Recognition of an LprI-like protein by a minibinder

A tyrosine, flanked by glycines where a loop entered a helix, was the landmark of this site. It belonged to the target, a lysozyme inhibitor LprI-like N-terminal domain-containing protein from Synechococcales. Every structure and binding effect described here was computed, not measured.

Target sequence: MRASVSLPLVLAASLWSLQPLPTRASEVCSSTKSTVEETGCVIAALKAMDQRLEQALEAVALEARAVPSEVFQTLWRDNLTGFYKTSADPVDQAAAFRNERRKVCAYAKSVAFQGTGYGIFTTRCELALTQTLLDQLKP

Starting minibinder, 92 residues: MEEELKEMSKDAREFLKEALEVLKEFIEEYEEKGEDIELSVFIFENDNGVLIHIEVDKYGVVVEVFDEADDSVFTLFMKQDEVKEVIKLLEQ

Structure prediction before any mutation:
């Protein structure tokens, strides 16, 4: 007996969760209808971008650890921790960036404190800085 | 959200809970009237240097918690109907 499985399950895919990825930080959340909604949207976008940043920094560490040279392994850690005075741990590196990013962007957009929705301006600043760093981390 | 709430000091969490209780009653009042909340701003400050800034409308709630003693700032977003759940999380 032929199985009459003519049901094209692929055609019933839900697309409600698919959104175009923004091409620029300034274009993210441009279709919102209030400052509260826009603030919430940019906060969510920043959280998603922070996950990408941590993954990208972890990829740098993985690439470095894969190099089969003890001389390189020593140089890599010593240059980062000794010469550049930064962390060789990608999680610590991501956390340090997020902390300083927040402070710098709060200062840079501090005139926005005059009104409601100032979190939009500070968060968009953080998105732009983080996107710039992500661009440098592309393979 | 739950992870961010755990990073707050005990004082900030307790004060945030009190602020959100006020917000919850405000939201419920509008729900009973069947009216949308226009942009409304709440500012709360306690004696320990915690400042809470809340903006609310029909699209959601933005909360910023400034904790001078802990040298920290938290920014939260939630839907109006999530406020009760966040209050419960703060009671832990």
């Amino acid at each position: 007996m032929r199985a009459s499985v003519s049901l094209p399950l692929v055609l019933a895919a839900s697309l409600w969760s698919l959104q175009p990825l923004p091409t620029r930080a300034s274009e993210v959340c441009s279709s919102t209808k209030s400052t509260v909604e826009e603030t919430g949207c940019v906060i969510a976008a920043l959280k998603a971008m922070d996950q990408r940043l941590e993954q990208a920094l972890e990829a740098v560490a993985l690439e470095a650890r894969a190099v089969p040279s003890e001389v390189f392994q020593t140089l890599w850690r010593d240059n980062l921790t000794g010469f550049y005075k930064t962390s060789a741990d990608p999680v610590d590196q991501a956390a340090a960036f997020r902390n300083e990013r927040r402070k710098v962007c709060a200062y840079a957009k501090s005139v926005a404190f005059q009104g409601t929705g100032y979190g939009i301006f500070t968060t968009r600043c953080e998105l732009a800085l983080t996107q710039t760093l992500l661009d440098q981390l592309k393979p | 959200m739950e992870e961010e709430l755990k990073e707050m000091s005990k004082d900030a969490r307790e004060f945030l809970k009190e602020a959100l209780e006020v917000l919850k009653e405000f939201i419920e009042e509008y729900e009973e009237k069947g009216e949308d909340i226009e942009l409304s701003v709440f500012i709360f400050e306690n004696d320990n240097g915690v400042l809470i800034h809340i903006e609310v409308d029909k699209y959601g709630v933005v909360v910023e918690v400034f904790d001078e003693a802990d040298d920290s700032v938290f920014t939260l977003f939630m839907k109006q109907d999530e406020v009760k759940e966040v209050i419960k999380l703060l009671e832990q």

The binder met the target mainly with a beta sheet. Its His53 and Glu64 hydrogen-bonded to that tyrosine, Tyr118, while its Val62, Thr75 and Phe77 lay along the target helix bearing Val36, Thr39, Gly40 and Ile43. Each variant carried mutations in the binder and was compared with its parent, the best design at that point, which was replaced only when predicted binding improved.

T75Y, in the fourth strand, reduced predicted binding. Thr75 had rested against target Ile43 and hydrogen-bonded to target Arg102. The variant could not be placed reliably, so it was only an inference that this parent accommodated the larger ring poorly.

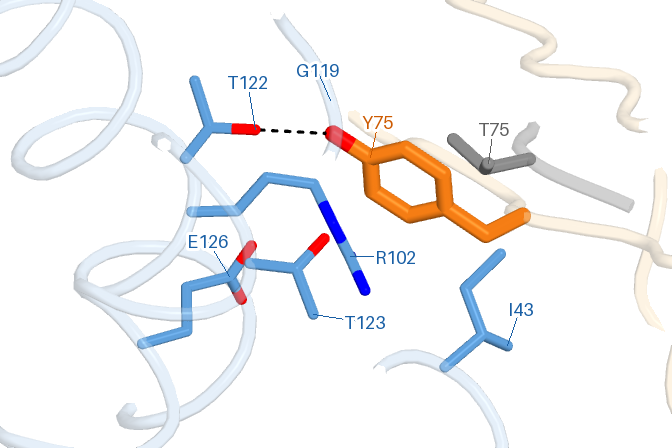
T75Y near target Ile43, Arg102 and Thr122, with the old side chain gray, the new one orange and target residues blue. Each close-up shows one of several predicted models, with close polar atoms joined by dashes; the text follows the consensus of the predictions, so the two can differ.

With the loop mutation Y59V, predicted binding was reduced. Tyr59 had spread across target Lys33, Ser34 and Glu37, a surface that a short, branched valine probably could not cover. No dependable model of the complex emerged.

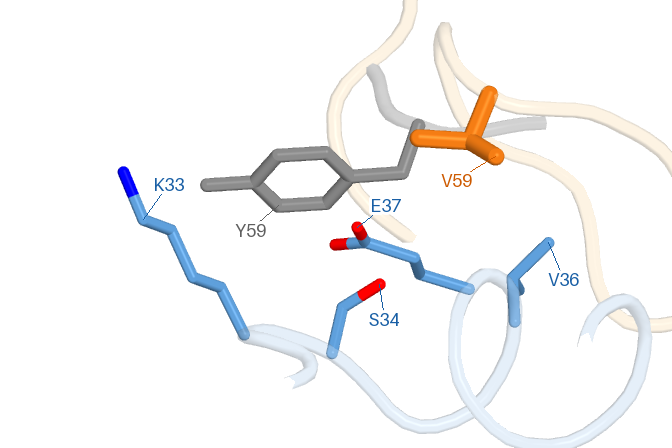
Y59V beside target Lys33, Ser34, Val36 and Glu37.

V62L/F77V, in the third and fourth strands, greatly reduced predicted binding. Val62 had fitted against target Val36 and Thr39, and Phe77 had covered target Gly40, where the absence of a side chain lets a flat ring approach the helix. The binding mode became uncertain, and either mutation might have spoiled the fit.

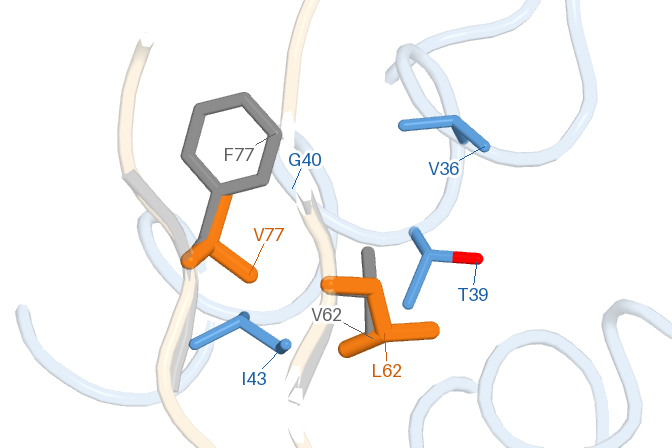
V62L/F77V laid onto the parent's pose, with target Val36, Thr39, Gly40 and Ile43.

E64Y, in the third strand, improved predicted binding and was carried forward. Glu64 had lain against target Tyr118 and hydrogen-bonded to it, whereas Tyr64 only grazed target Thr39, Tyr118 and Gly119. These contacts did not explain the gain, although removing a charge from a largely uncharged patch may have helped.

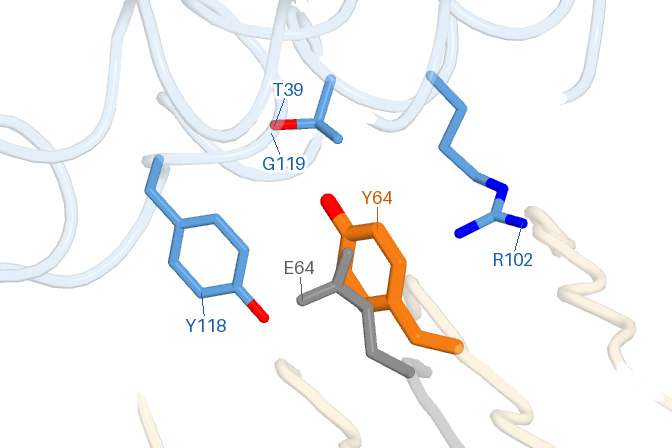
E64Y among target Thr39, Arg102, Tyr118 and Gly119.

The third-strand pair V62L/F66D sharply reduced predicted binding and left no credible pose. Leucine may have crowded target Val36 and Thr39, while aspartate put a charge where Phe66 had brushed target Tyr118. Their effects could not be separated.

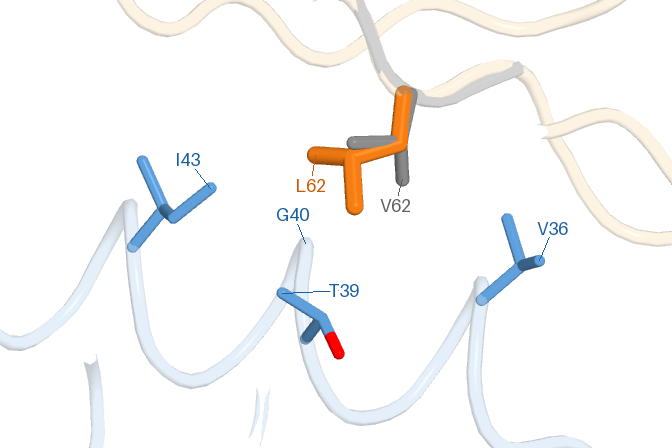
V62L facing target Val36, Thr39, Gly40 and Ile43.

For V62L/Y64T, predicted binding was greatly reduced, and the binder's placement was unclear. Threonine removed the ring beside target Tyr118 and Gly119. The recurrence of Leu62 in large losses suggested limited room against the target helix, but that mutation had not been tested alone.

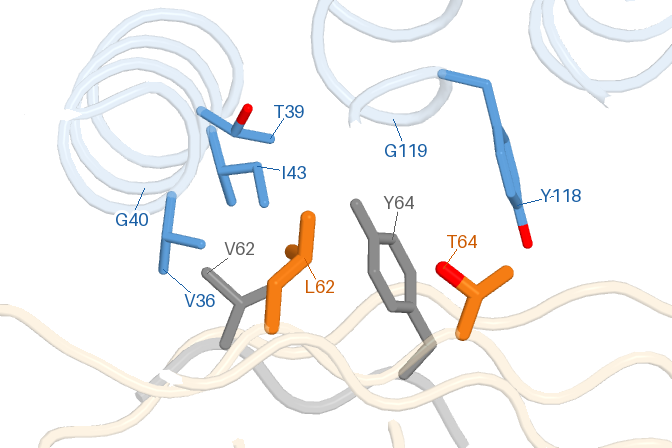
V62L/Y64T with target Val36, Thr39, Tyr118 and Gly119.

V41T/Y64F left predicted binding essentially unchanged, and the parent was retained. In the first strand, Val41 had skimmed target Thr116, whereas Thr41 hydrogen-bonded to the backbone of target Gly117. Phe64 settled against target Ile43 and Gly119. Binder His53 lost its hydrogen bond, and binder Glu55 moved its own from the backbone of target Gly117 to that of Tyr118. Gains and losses apparently balanced.

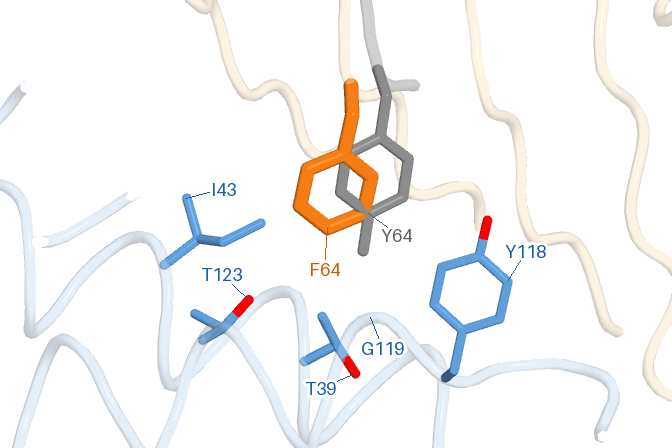
Y64F near target Thr39, Ile43, Tyr118 and Gly119.

H53F/T75Y greatly improved predicted binding and became the parent. In the second strand, Phe53 stayed against target Tyr118 without histidine's hydrogen bond. Tyr75 lay on target Ile43 and Arg102, while the backbone hydrogen bond from Thr75 to target Lys47 disappeared. The binder shifted, and its Tyr64 gained a hydrogen bond to the backbone of target Gly119. Since T75Y alone had harmed the starting design, its effect probably depended on the residues at 53, 64 or both.

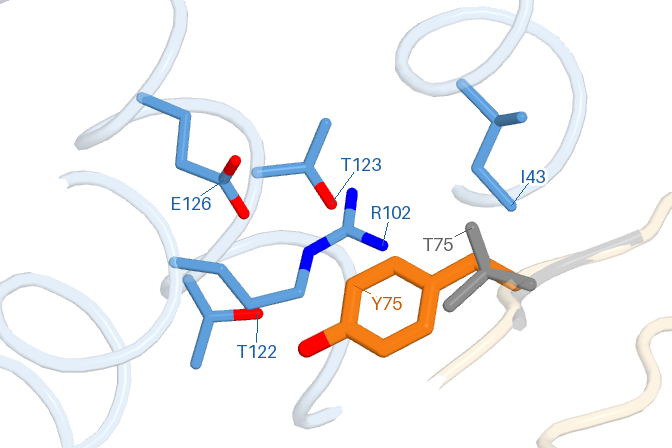
T75Y with the parent laid onto the variant's pose, near target Ile43, Arg102 and Thr122.

After A19V/Y59R, predicted binding was strongly reduced, with no well-defined complex. Ala19, in the second helix, had made no lasting target contact, though valine could have disturbed the fold. Arginine at 59 might have been expected to pair with target Glu37, but it also removed the ring and brought a positive charge near target Lys33.

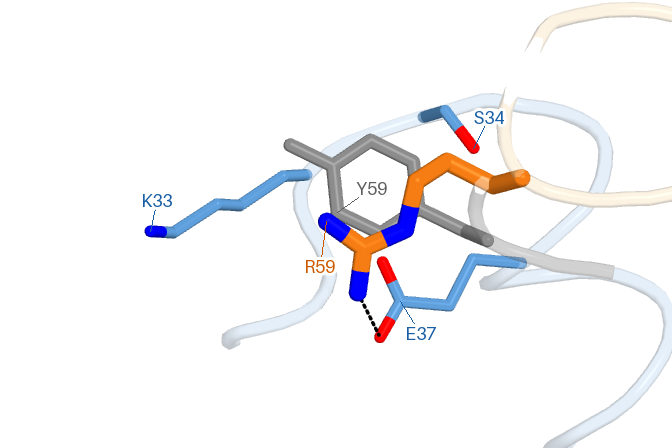
Y59R beside target Lys33, Ser34 and Glu37.

F26M/Y59H greatly reduced predicted binding. In the second helix, Met26 lost the light contact that Phe26 had made with target Val5. His59 kept tyrosine's partners, while the pose shifted and binder Val41 met target Thr116. The smaller, more polar ring may have packed less well, but the contacts hardly accounted for so large a loss.

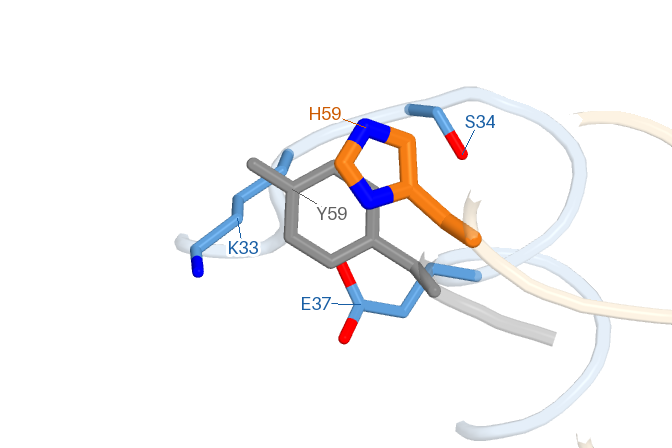
Y59H with target Lys33, Ser34 and Glu37.

The single mutation Y64W markedly reduced predicted binding. Trp64 lay against target Thr39 and Gly119, giving up tyrosine's packing against Tyr118 and its bond to the Gly119 backbone. Binder Glu55 rearranged, and binder Tyr75 parted from target Arg102. The indole seemed too bulky to fit without disturbing its surroundings.

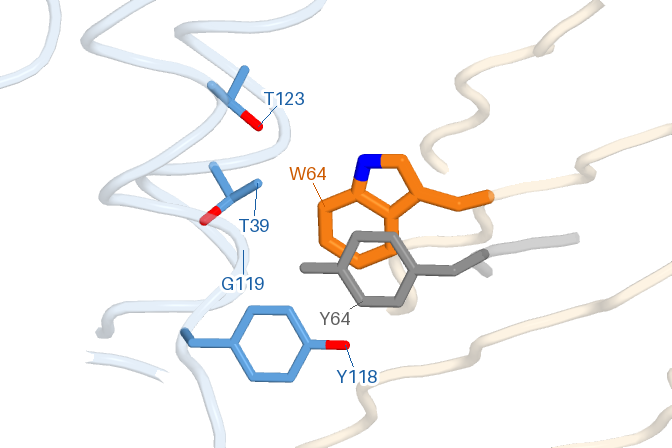
Y64W among target Thr39, Tyr118, Gly119 and Thr123.

With A19L/D57S, predicted binding was greatly reduced and the pose was uncertain. Asp57, in the second strand, had hydrogen-bonded to target Ser34 and touched target Val36. Serine may have been too short to do the same, although leucine at 19, away from the interface, could also have strained the binder.

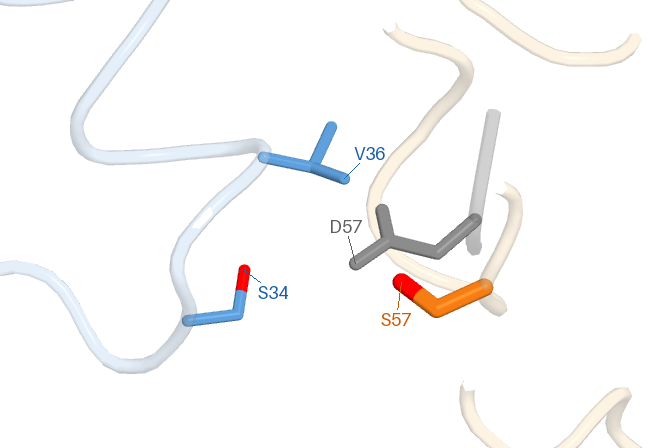
D57S next to target Ser34 and Val36.

F53N/V73I improved predicted binding, and both mutations were kept. Asn53 exchanged ring packing for a hydrogen bond to target Tyr118. In the fourth strand, Ile73 leaned on target Arg102 as valine had, offering more nonpolar surface, and nearby binder Asp71 gained a salt bridge to target Lys103. Either mutation could have supplied the benefit.

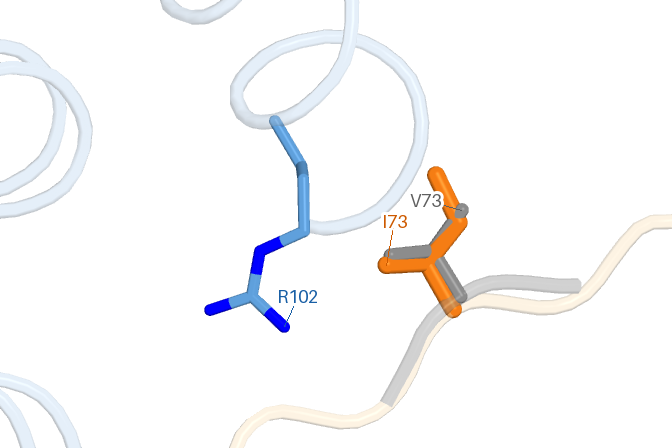
V73I alongside target Arg102.

Y64L greatly reduced predicted binding and gave no trustworthy pose. Leucine offered neither a flat ring for target Tyr118 and Gly119 nor a hydroxyl for the Gly119 backbone, which suggested that hydrophobicity alone was insufficient here.

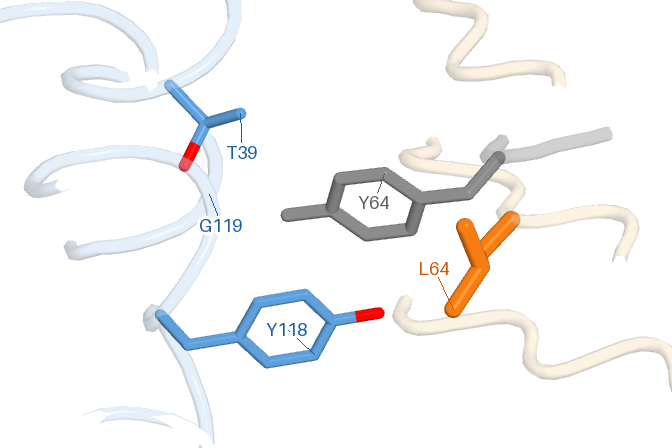
Y64L near target Thr39, Tyr118 and Gly119.

For G60M, in the third strand, predicted binding was severely reduced. Gly60 had only just reached target Val36, and the variant found no clear seat. Methionine may have collided with the target or distorted the adjoining binder loop, since glycine permits backbone angles that other residues resist.

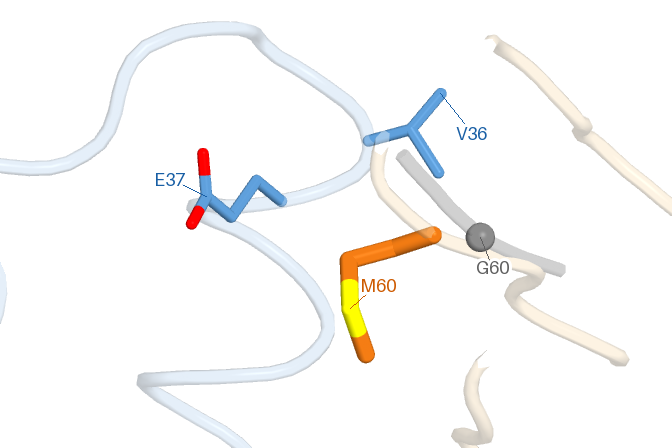
G60M beside target Val36 and Glu37.

Y59H/Y64I reduced predicted binding by a wide margin. His59 still touched target Glu37 but not Lys33 or Ser34. Ile64 kept target Tyr118 but lost both the packing and the hydrogen bond at Gly119. Each smaller side chain covered less of the target, so both plausibly contributed.

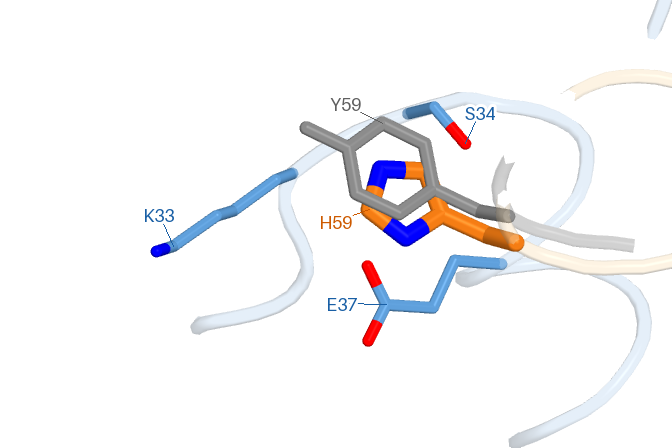
Y59H near target Lys33, Ser34 and Glu37.

The fourth-strand pair D71W/F77L greatly reduced predicted binding, leaving the arrangement unresolved. Tryptophan could not preserve the salt bridge to target Lys103, and leucine lacked the flat face that had covered target Gly40. Either loss might have been responsible.

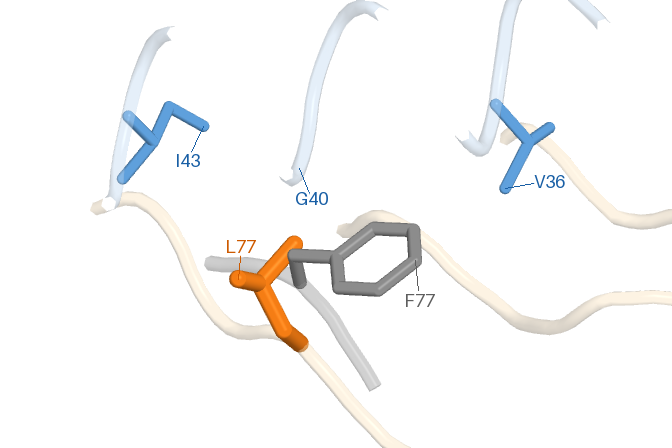
F77L facing target Val36, Gly40 and Ile43.

With E4S/F44W, predicted binding was about the same, so neither mutation was kept. In the first helix, Ser4 lost glutamate's salt bridge to target Lys47, and in the first strand, Trp44 lost phenylalanine's contact with target Ala3. The pose shifted, so these contacts were either dispensable or compensated for.

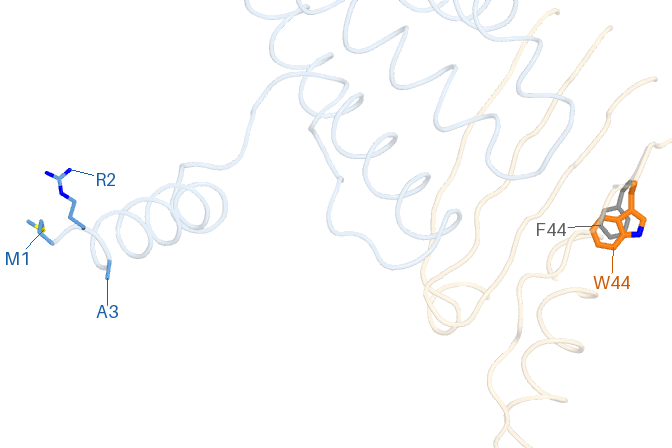
F44W near target Met1, Arg2 and Ala3.

The best design overall was H53N/E64Y/V73I/T75Y, with a confidently modelled interface and predicted binding greatly improved over the start.

Final sequence: MEEELKEMSKDAREFLKEALEVLKEFIEEYEEKGEDIELSVFIFENDNGVLINIEVDKYGVVVYVFDEADDSIFYLFMKQDEVKEVIKLLEQ

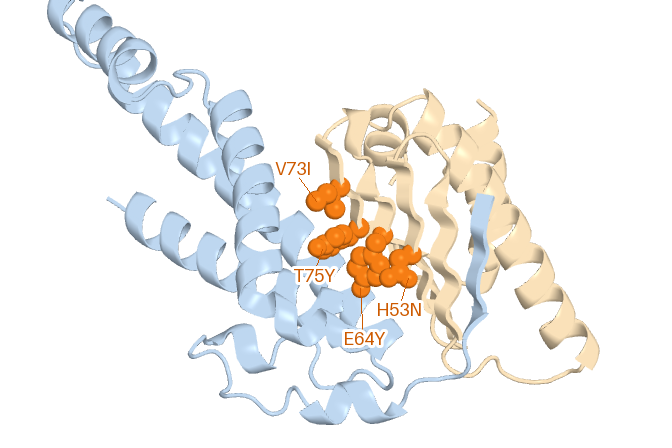
The final complex, with the target pale blue, the binder pale orange and side chains that differ from the start as orange spheres.

The predictions favored a binder sheet presenting aromatic rings of the appropriate size. Binder Tyr64 covered target Tyr118 and Gly119 and bonded to the backbone there. Phenylalanine was tolerated at 64 in an earlier parent, alongside V41T, whereas tryptophan and leucine were costly. Binder Tyr59 spanned target Lys33, Ser34 and Glu37, and binder Phe77 covered target Gly40. Binder Tyr75 lay on target Ile43 and Arg102 and finally bonded to Thr122, but was favored only in company with other mutations.

Around these rings, the preferred binder had a hydrogen-bonding Asn53 at target Tyr118 together with a nonpolar Ile73 at target Arg102, a compact Val62 against the target helix, and aspartates at 57 and 71 for target Ser34 and Lys103. The evidence for these came from paired mutations and was less direct. The predictions argued against replacing Tyr59, enlarging Gly60 or giving position 64 an aliphatic or oversized side chain and, more tentatively, against lengthening Val62 or removing the ring at 77.